The target, a DUF2849 domain-containing protein from Alphaproteobacteria: MSTPLNMISANDLRTGLNVYFSQEGEATTWHTDAAKASVYAEDTVEAAFALAKKDMDQNVVVDCVIVPVDENHTPLTTREKIRAGGPSTAYGAQ

The starting binder, an antibody Fv: VH: QVQLVQSGAEVKKPGASVKVSCKAFGYDFEYYAIHWVRQAPGQGLEWVGWIFNYNGKTNYAQKFQGRVTMTRDTSISTAYMELSRLRSDDTAVYYCARLDPVYKALAIWGQGTMVTVSS VL: DIQMTQSPSSVSASVGDRVTIACRASESISNWLNWYQQRPGKAPQLLIYAASSLASGVPSRFSGSGSGTDFTLTINSLQPEDFATYYCQQGYSSPWTFGGGTKLEIK

Folding the sequences together gives this model.
């Protein structure tokens, strides 16, 4: 059984769009396209999350969270599936 | 340029301690883990452990528990590995390497530090 | 601890040859298998991560395959700079462990 995978999501401070963290060589960036995001094993995602939170502290993004995903970068939780669908039109929130 | 630069070779007697340094250049040292790997002359690679520079958390191979201490000083971007109660079979080149968290692999390595333990 | 068994321990080959190196894990490690190249007197360098993905700057004549317990590194059309020692390494669980190495020598 494969080790669970994770992405890191946030919202772009300026646009409000849901964005996903990527490490590309030494560069860090955020993409609206989840297929471009980096994925992490459970034992390495803490290090990546610290680096992503640096961008939150620098007002690039807000609300960084770790998102469990499948091999296709699809979120495994309902809340993150809704968030991944774009700026909220808020169905099903209770 | 991203690189790791290690302290120079050491000659020690059995029972002494050695502290090897690993200084990082070209990236935000604090946000990465550093692994330590050693290689006895003519032998293969042996994992010693890691330190996560952000919080100082460590994980050591059981073989080294009680003898190894990994620390870091984020103000000078430097990781340290100290090995105590040295024996002749601790003679090795000691490498530091930065974890790439995307690939769970050691992509950036220091040049190595030879530690020789002899009577 | 997960034991990594690497074979052969050495191989002699000529420039232009195809070489395969095997690595077996004592229990499943999924695809968390890395390959390193070490030239004499130098630090190891990452070649392959996640069993089959090439590290940045690694020539396409290198390829990795396998999943679970059985893994292979293949070098197509050997070049003079490929004569080195190769190590597999599992990153599935602590402690991380390496294979014993395969020394690739020029014939």
């Amino acid at each position: 059984m494969s080790t669970p995978l994770n992405m890191i999501s946030a919202n772009d401070l300026r646009t409000g769009l849901n964005v996903y963290f990527s490490q590309e060589g030494e560069a860090t960036t955020w993409h609206t396209d989840a297929a471009k995001a980096s994925v992490y094993a459970e034992d390495t995602v803490e290090a990546a999350f610290a680096l992503a939170k640096k961008d939150m502290d620098q007002n690039v993004v807000v609300d960084c969270v770790i998102v469990p995903v499948d091999e296709n970068h699809t979120p495994l939780t309902t809340r993150e599936k809704i968030r991944a669908g774009g700026p909220s039109t808020a169905y099903g929130a209770q | 340029q991203v690189q790791l630069v290690q302290s120079g070779a050491e000659v020690k007697k059995p029972g002494a301690s050695v502290k090897v340094s690993c200084k990082a250049f070209g990236y935000d040292f604090e946000y990465y883990a550093i692994h330590w790997v050693r290689q006895a002359p003519g032998q293969g690679l042996e994992w010693v452990g890691w330190i996560f520079n952000y919080n100082g958390k460590t994980n050591y191979a059981q073989k080294f528990q009680g003898r190894v201490t990994m620390t870091r000083d984020t103000s000078i971007s430097t990781a340290y590995m100290e090995l105590s109660r040295l024996r002749s079979d601790d003679t090795a080149v000691y490498y530091c390497a930065r974890l790439d968290p995307v690939y769970k692999a050691l992509a950036i390595w220091g040049q190595g530090t030879m530690v020789t333990v002899s009577s | 601890d997960i034991q990594m068994t690497q074979s052969p321990s050495s191989v002699s080959a000529s420039v232009g040859d195809r070489v395969t190196i095997a690595c077996r894990a004592s229990e499943s490690i999924s695809n968390w298998l890395n390959w390193y190249q070490q030239r004499p007197g130098k630090a190891p360098q990452l070649l392959i991560y996640a069993a089959s993905s090439l590290a940045s700057g690694v020539p396409s004549r290198f390829s990795g395959s396998g999943s679970g317990t059985d893994f292979t590194l293949t070098i197509n059309s050997l070049q003079p700079e490929d004569f080195a020692t190769y190590y597999c390494q599992q990153g599935y669980s602590s402690p991380w462990t390496f294979g014993g190495g395969t020394k690739l020598e020029i014939k």

The site centered on a target helix bearing E46, A47, A50, L51 and K54, along with Y40 through T44 in the preceding loop and nearby Q23 and E26. The antibody's CDR-H1 and CDR-H2 covered the helix, CDR-H3 met the loop, and the light chain touched one edge.

Residues are numbered sequentially along each chain, without an antibody numbering scheme. All structures and binding effects here came from computation, and none was measured. Each mutant was built on the incumbent, the best design up to that point.

## Mutant 1: light-chain W32F

Light-chain W32, in CDR-L1, rested against target A41. Changing it to phenylalanine sent computed binding sharply down, with no reliable pose for the complex. The smaller ring may have covered this edge of the site less well. The starting design remained the incumbent.

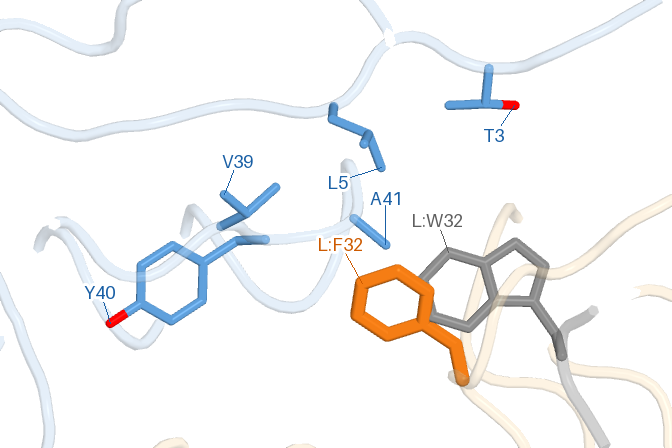
Light-chain W32F near target V39, Y40 and A41, with the old side chain gray, the new one orange and target residues blue. In every panel, a dashed line is a polar contact in that particular model; the discussion ignores those that don't recur across predictions.

## Mutant 2: heavy-chain Y32L

Leucine replaced heavy-chain Y32, a CDR-H1 residue that only grazed target Q23 and L51. The mutation was expected to hurt badly, and the antibody could not be placed with confidence. Such light contacts hardly explain the loss, though the tyrosine may have supported its own loop.

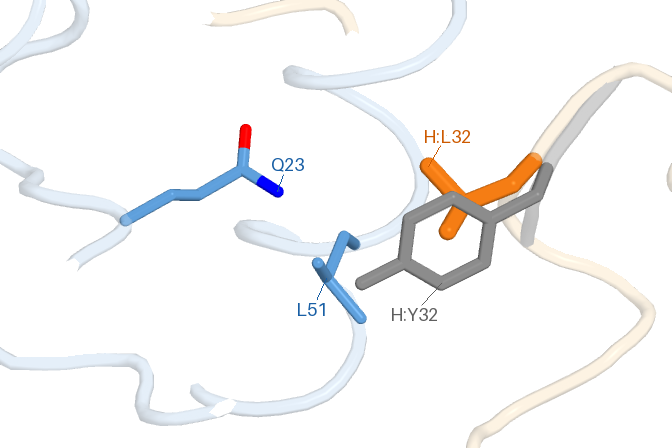
Heavy-chain Y32L laid onto the incumbent's pose, beside target Q23 and L51.

## Mutant 3: heavy-chain P101N and light-chain N31S

Heavy-chain P101, in CDR-H3, lay against target Y40 and made a backbone hydrogen bond to T44. Light-chain N31, in CDR-L1, had no stable target contact. With asparagine at the first position and serine at the second, computed binding went up, and this mutant became the incumbent.

Heavy-chain N101 kept both of proline's interactions, light-chain S31 stayed out of the interface, and heavy-chain V102 lost its contact with target Q23. These contacts do not explain the gain. Removing proline may have relaxed CDR-H3, but neither mutation was tested alone.

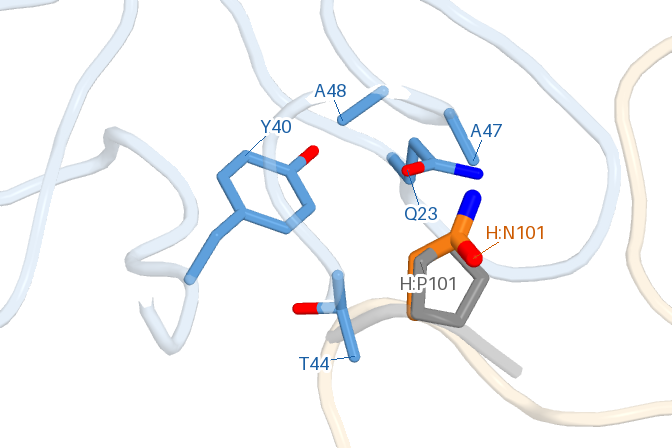
Heavy-chain P101N among target Q23, Y40, T44, A47 and A48.

## Mutant 4: heavy-chain N101I and light-chain W32F

Isoleucine replaced heavy-chain N101, the partner of target Y40 and T44, while phenylalanine replaced light-chain W32 over target A41. Computed binding went far down.

Heavy-chain I101 touched target Q23, Y40, T44, A47 and A48, but the backbone hydrogen bond was gone. Light-chain F32 met target T3 and A41. Broader packing may not have repaid the lost bond, although W32F had already been costly alone.

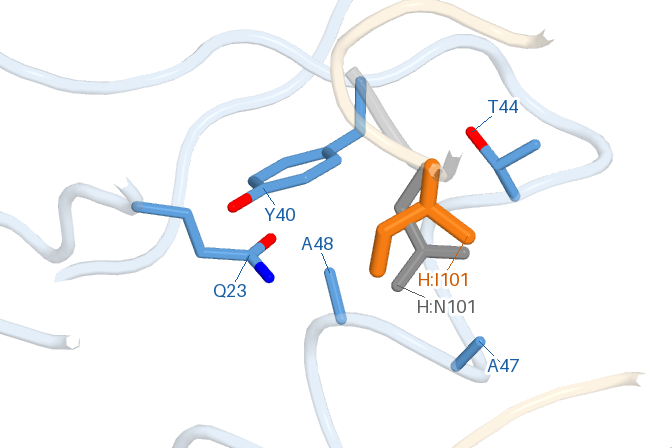
Heavy-chain N101I with target Q23, Y40, T44, A47 and A48.

## Mutant 5: heavy-chain Y32R and Y54R

Two heavy-chain tyrosines became arginines: Y32, which brushed target Q23, E26 and L51, and Y54 in CDR-H2, which covered target A50. The pair was expected to hurt severely and gave no dependable pose. Flexible, charged side chains were probably poor substitutes for rings beside the helix's nonpolar face.

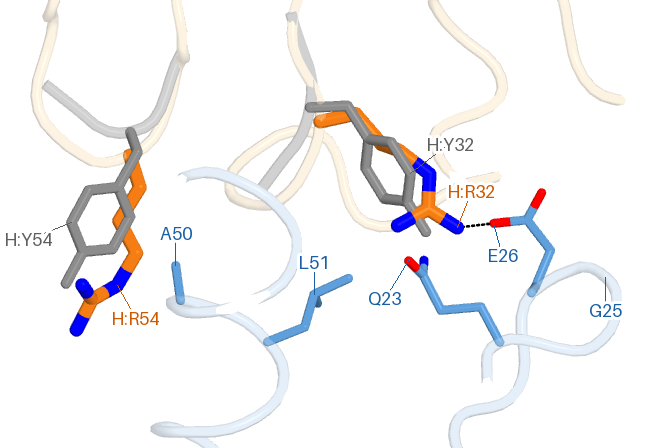
Heavy-chain Y32R and Y54R near target Q23, E26, A50 and L51.

## Mutant 6: heavy-chain Y31W and V102I

Heavy-chain Y31, in CDR-H1, lay across target A50, L51 and K54, while heavy-chain V102, in CDR-H3, touched target Y40. Enlarging them to tryptophan and isoleucine drove computed binding steeply down. The resulting pose was uncertain, but either position may have lacked room for extra bulk.

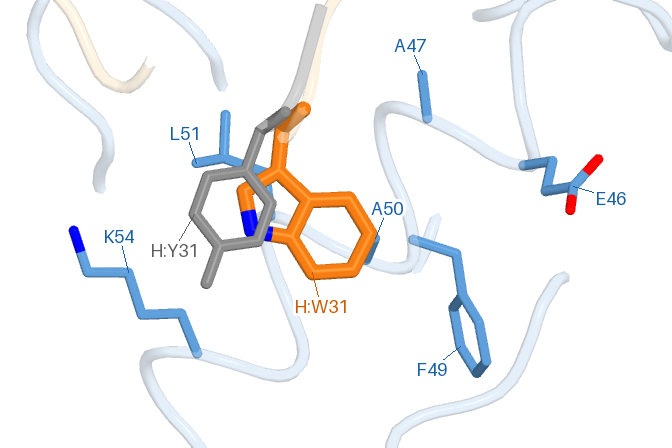
Heavy-chain Y31W laid onto the incumbent's pose, by target A50, L51 and K54.

## Mutant 7: heavy-chain R98W

At the base of CDR-H3, heavy-chain R98 formed a salt bridge with target E26. Tryptophan here was expected to hurt greatly, and no trustworthy complex emerged. A neutral indole cannot pair charges with glutamate, so the lost bridge was a likely cause.

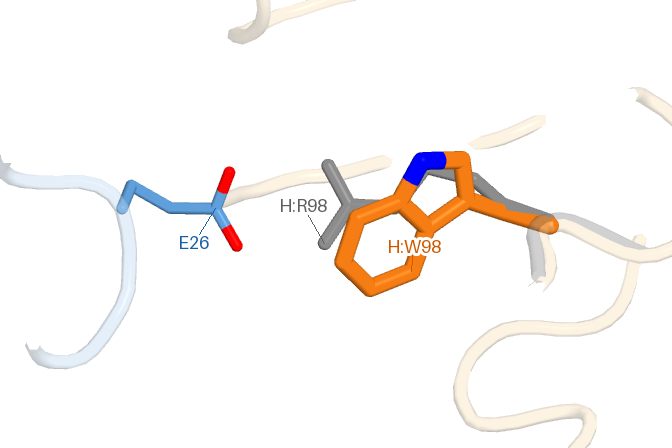
Heavy-chain R98W laid onto the incumbent's pose, opposite target E26.

## Mutant 8: heavy-chain K104L

Heavy-chain K104, in CDR-H3, ran along target A41, D43 and T44 and formed a salt bridge with D43. With leucine in its place, computed binding went down heavily and the pose became unreliable. Leucine offered hydrocarbon for packing but no positive charge, which this acidic spot probably needed.

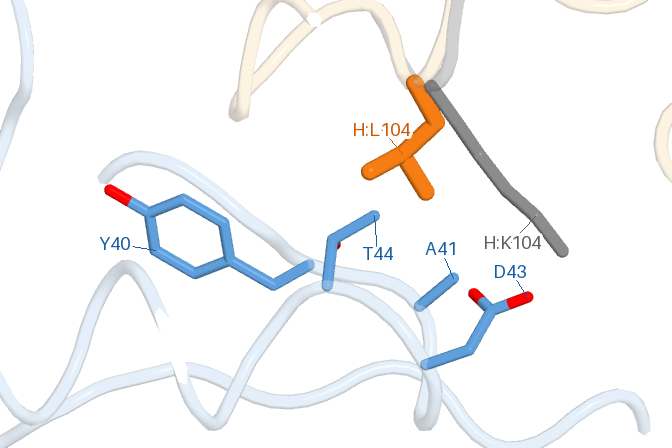
Heavy-chain K104L laid onto the incumbent's pose, near target A41, D43 and T44.

## Mutant 9: heavy-chain Y31F and N101G

This mutant removed the hydroxyl from heavy-chain Y31, over target A50, L51 and K54, and the side chain from heavy-chain N101, beside target Y40 and T44. Computed binding went down by a wide margin, leaving no credible pose. Glycine may have loosened CDR-H3, though the pair could not show how much each mutation mattered.

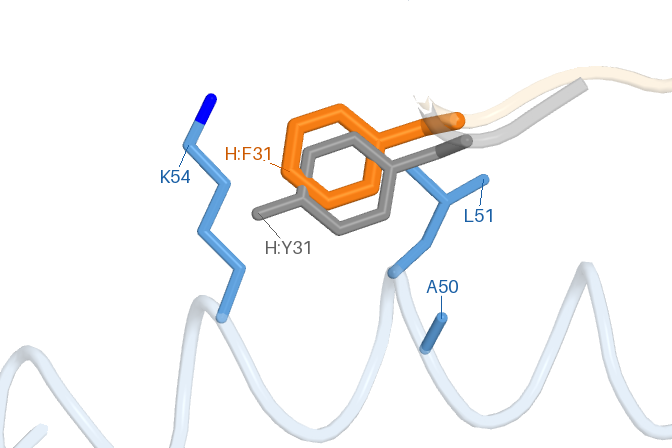
Heavy-chain Y31F beside target A50, L51 and K54.

## Mutant 10: heavy-chain Y32H and light-chain S30V

Histidine replaced heavy-chain Y32, which skimmed target Q23, E26 and L51. Valine replaced light-chain S30, a CDR-L1 residue without lasting target contact. Together they were expected to hurt, though less than the earlier losses.

Neither new residue engaged the target steadily, while heavy-chain V102 regained target Q23. Histidine's ring may have preserved part of tyrosine's structural role, but the second mutation clouded that reading.

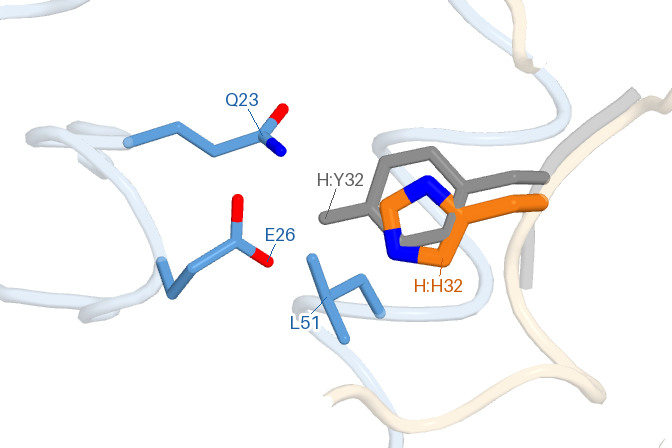
Heavy-chain Y32H near target Q23, E26 and L51.

## Mutant 11: heavy-chain N101G

Here the only mutation was glycine for heavy-chain N101, which leaned on target Y40 and shared a backbone hydrogen bond with T44. Computed binding went sharply down, and the antibody's placement was unresolved. Glycine can still make backbone hydrogen bonds, so lost packing or added flexibility seemed the likelier cause. This mutation alone could have accounted for mutant 9.

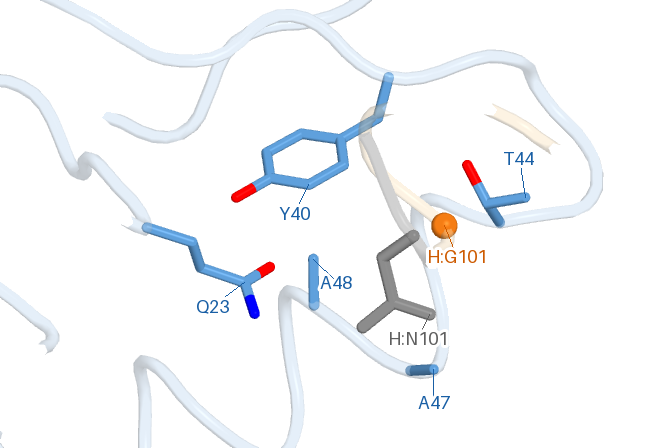
Heavy-chain N101G laid onto the incumbent's pose, with target Q23, Y40 and T44.

## Mutant 12: heavy-chain Y31F and N101P

Heavy-chain Y31, on target A50, L51 and K54, again became phenylalanine, while heavy-chain N101, by target Y40 and T44, reverted to proline. The combination was expected to hurt a great deal and yielded no convincing pose. Because proline had supported a pose in the starting design, the missing tyrosine hydroxyl may have contributed, although Y31F was never isolated.

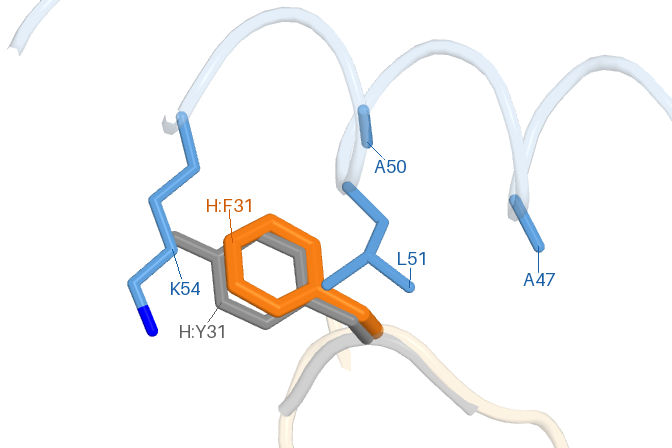
Heavy-chain Y31F laid onto the incumbent's pose, near target A47, A50, L51 and K54.

## Mutant 13: light-chain G91R

Light-chain G91, in CDR-L3, made only glancing contact with target D43. Arginine there took computed binding far down, with no well-defined complex. Despite the nearby negative charge, there may have been no space for a long side chain where glycine had sat.

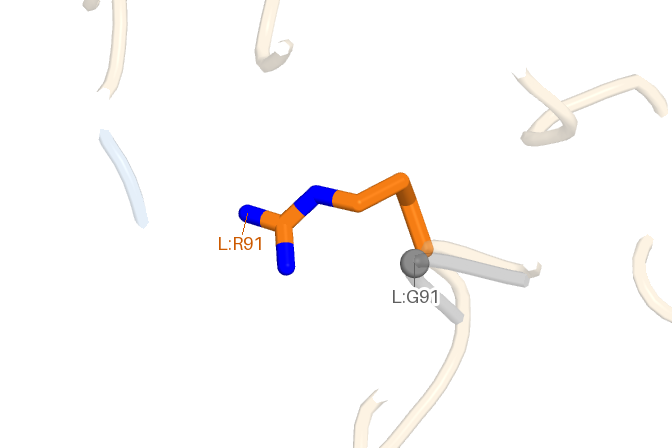
Light-chain G91R laid onto the incumbent's pose, with no target residue close enough to draw.

## Mutant 14: heavy-chain A33F

Heavy-chain A33, in CDR-H1, did not consistently reach the target. When it became phenylalanine, computed binding went up, and the mutation joined heavy-chain P101N and light-chain N31S in a new incumbent.

The ring settled against target A47, and heavy-chain N101 gained a hydrogen bond to target Q23. Phenylalanine probably filled a gap over the small helix alanine, and may also have steadied neighboring CDR-H3.

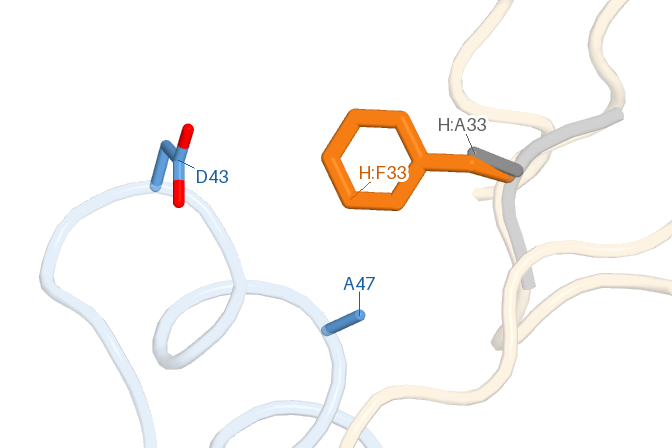
Heavy-chain A33F with target D43 and A47.

## Mutant 15: heavy-chain F52N and N101G

Heavy-chain F52, in CDR-H2, covered target E46 and A47, while heavy-chain N101 now engaged target Q23, Y40 and T44. Swapping them for asparagine and glycine was expected to hurt severely, and no firm pose was found. Losing the ring probably cost packing, but N101G had been damaging on its own.

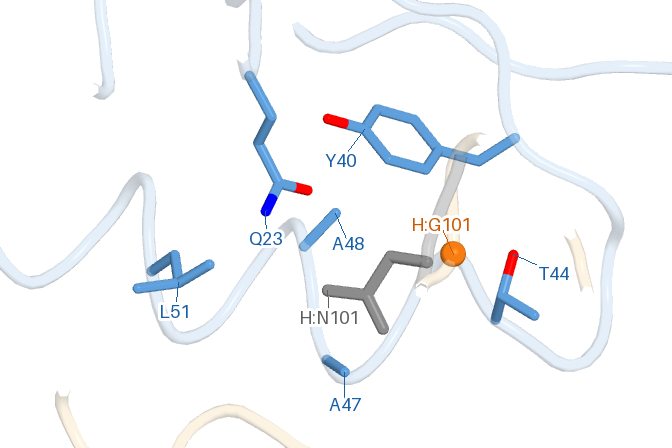
Heavy-chain N101G laid onto the incumbent's pose, among target Q23, Y40, T44 and A47.

## Mutant 16: heavy-chain Y32N and F52E

Asparagine replaced heavy-chain Y32, at the fringe of target Q23, E26 and L51, and glutamate replaced heavy-chain F52, over target E46 and A47. Computed binding went steeply down, and the pose was again in doubt. Two aromatic rings were gone, and the new glutamate may have repelled target E46.

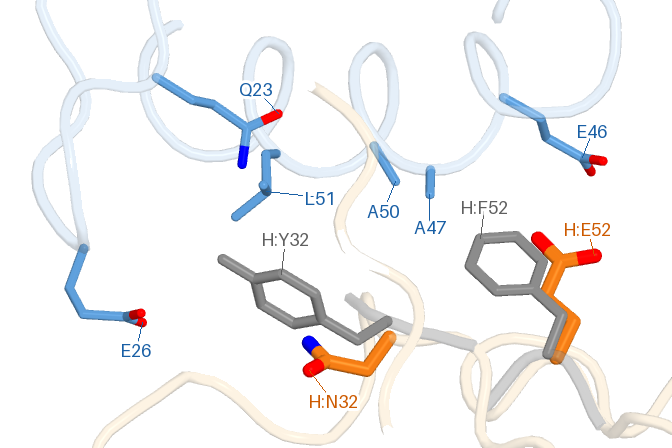
Heavy-chain Y32N and F52E laid onto the incumbent's pose, near target Q23, E26, E46, A47 and L51.

## The final design and what the predictions favored

The best design carried heavy-chain A33F and P101N with light-chain N31S. Its computed binding was far above that of the start, and its interface was predicted with confidence.

Its sequence: VH: QVQLVQSGAEVKKPGASVKVSCKAFGYDFEYYFIHWVRQAPGQGLEWVGWIFNYNGKTNYAQKFQGRVTMTRDTSISTAYMELSRLRSDDTAVYYCARLDNVYKALAIWGQGTMVTVSS VL: DIQMTQSPSSVSASVGDRVTIACRASESISSWLNWYQQRPGKAPQLLIYAASSLASGVPSRFSGSGSGTDFTLTINSLQPEDFATYYCQQGYSSPWTFGGGTKLEIK

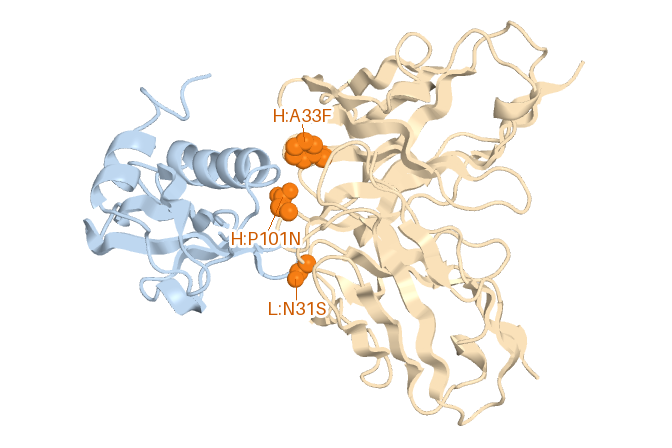
The final complex, with the target pale blue, the binder pale orange and side chains that differ from the start as orange spheres.

Along the target helix, the predictions favored aromatic cover: heavy-chain Y31, F33, F52 and Y54 over the patch formed by target A47, A50 and L51. Around it they favored complementary charges, with heavy-chain R98 facing target E26 and heavy-chain K104 facing target D43. Heavy-chain D28 and N55 also paired with target K54 and E46, respectively, but were never varied.

By the target loop, the preferred arrangement had asparagine at heavy-chain 101, touching target Y40 with hydrogen bonds to Q23 and, through the backbone, T44. Heavy-chain V102 added packing on target Y40, and light-chain W32 covered target L5 and A41.

The predictions argued against removing the charge at heavy-chain 98 or 104, putting glycine at heavy-chain 101, or shrinking light-chain W32. They also favored keeping heavy-chain Y32 and light-chain G91, despite their faint contacts. Added bulk was expected to help where it reached an uncovered part of the helix and left the existing contacts intact.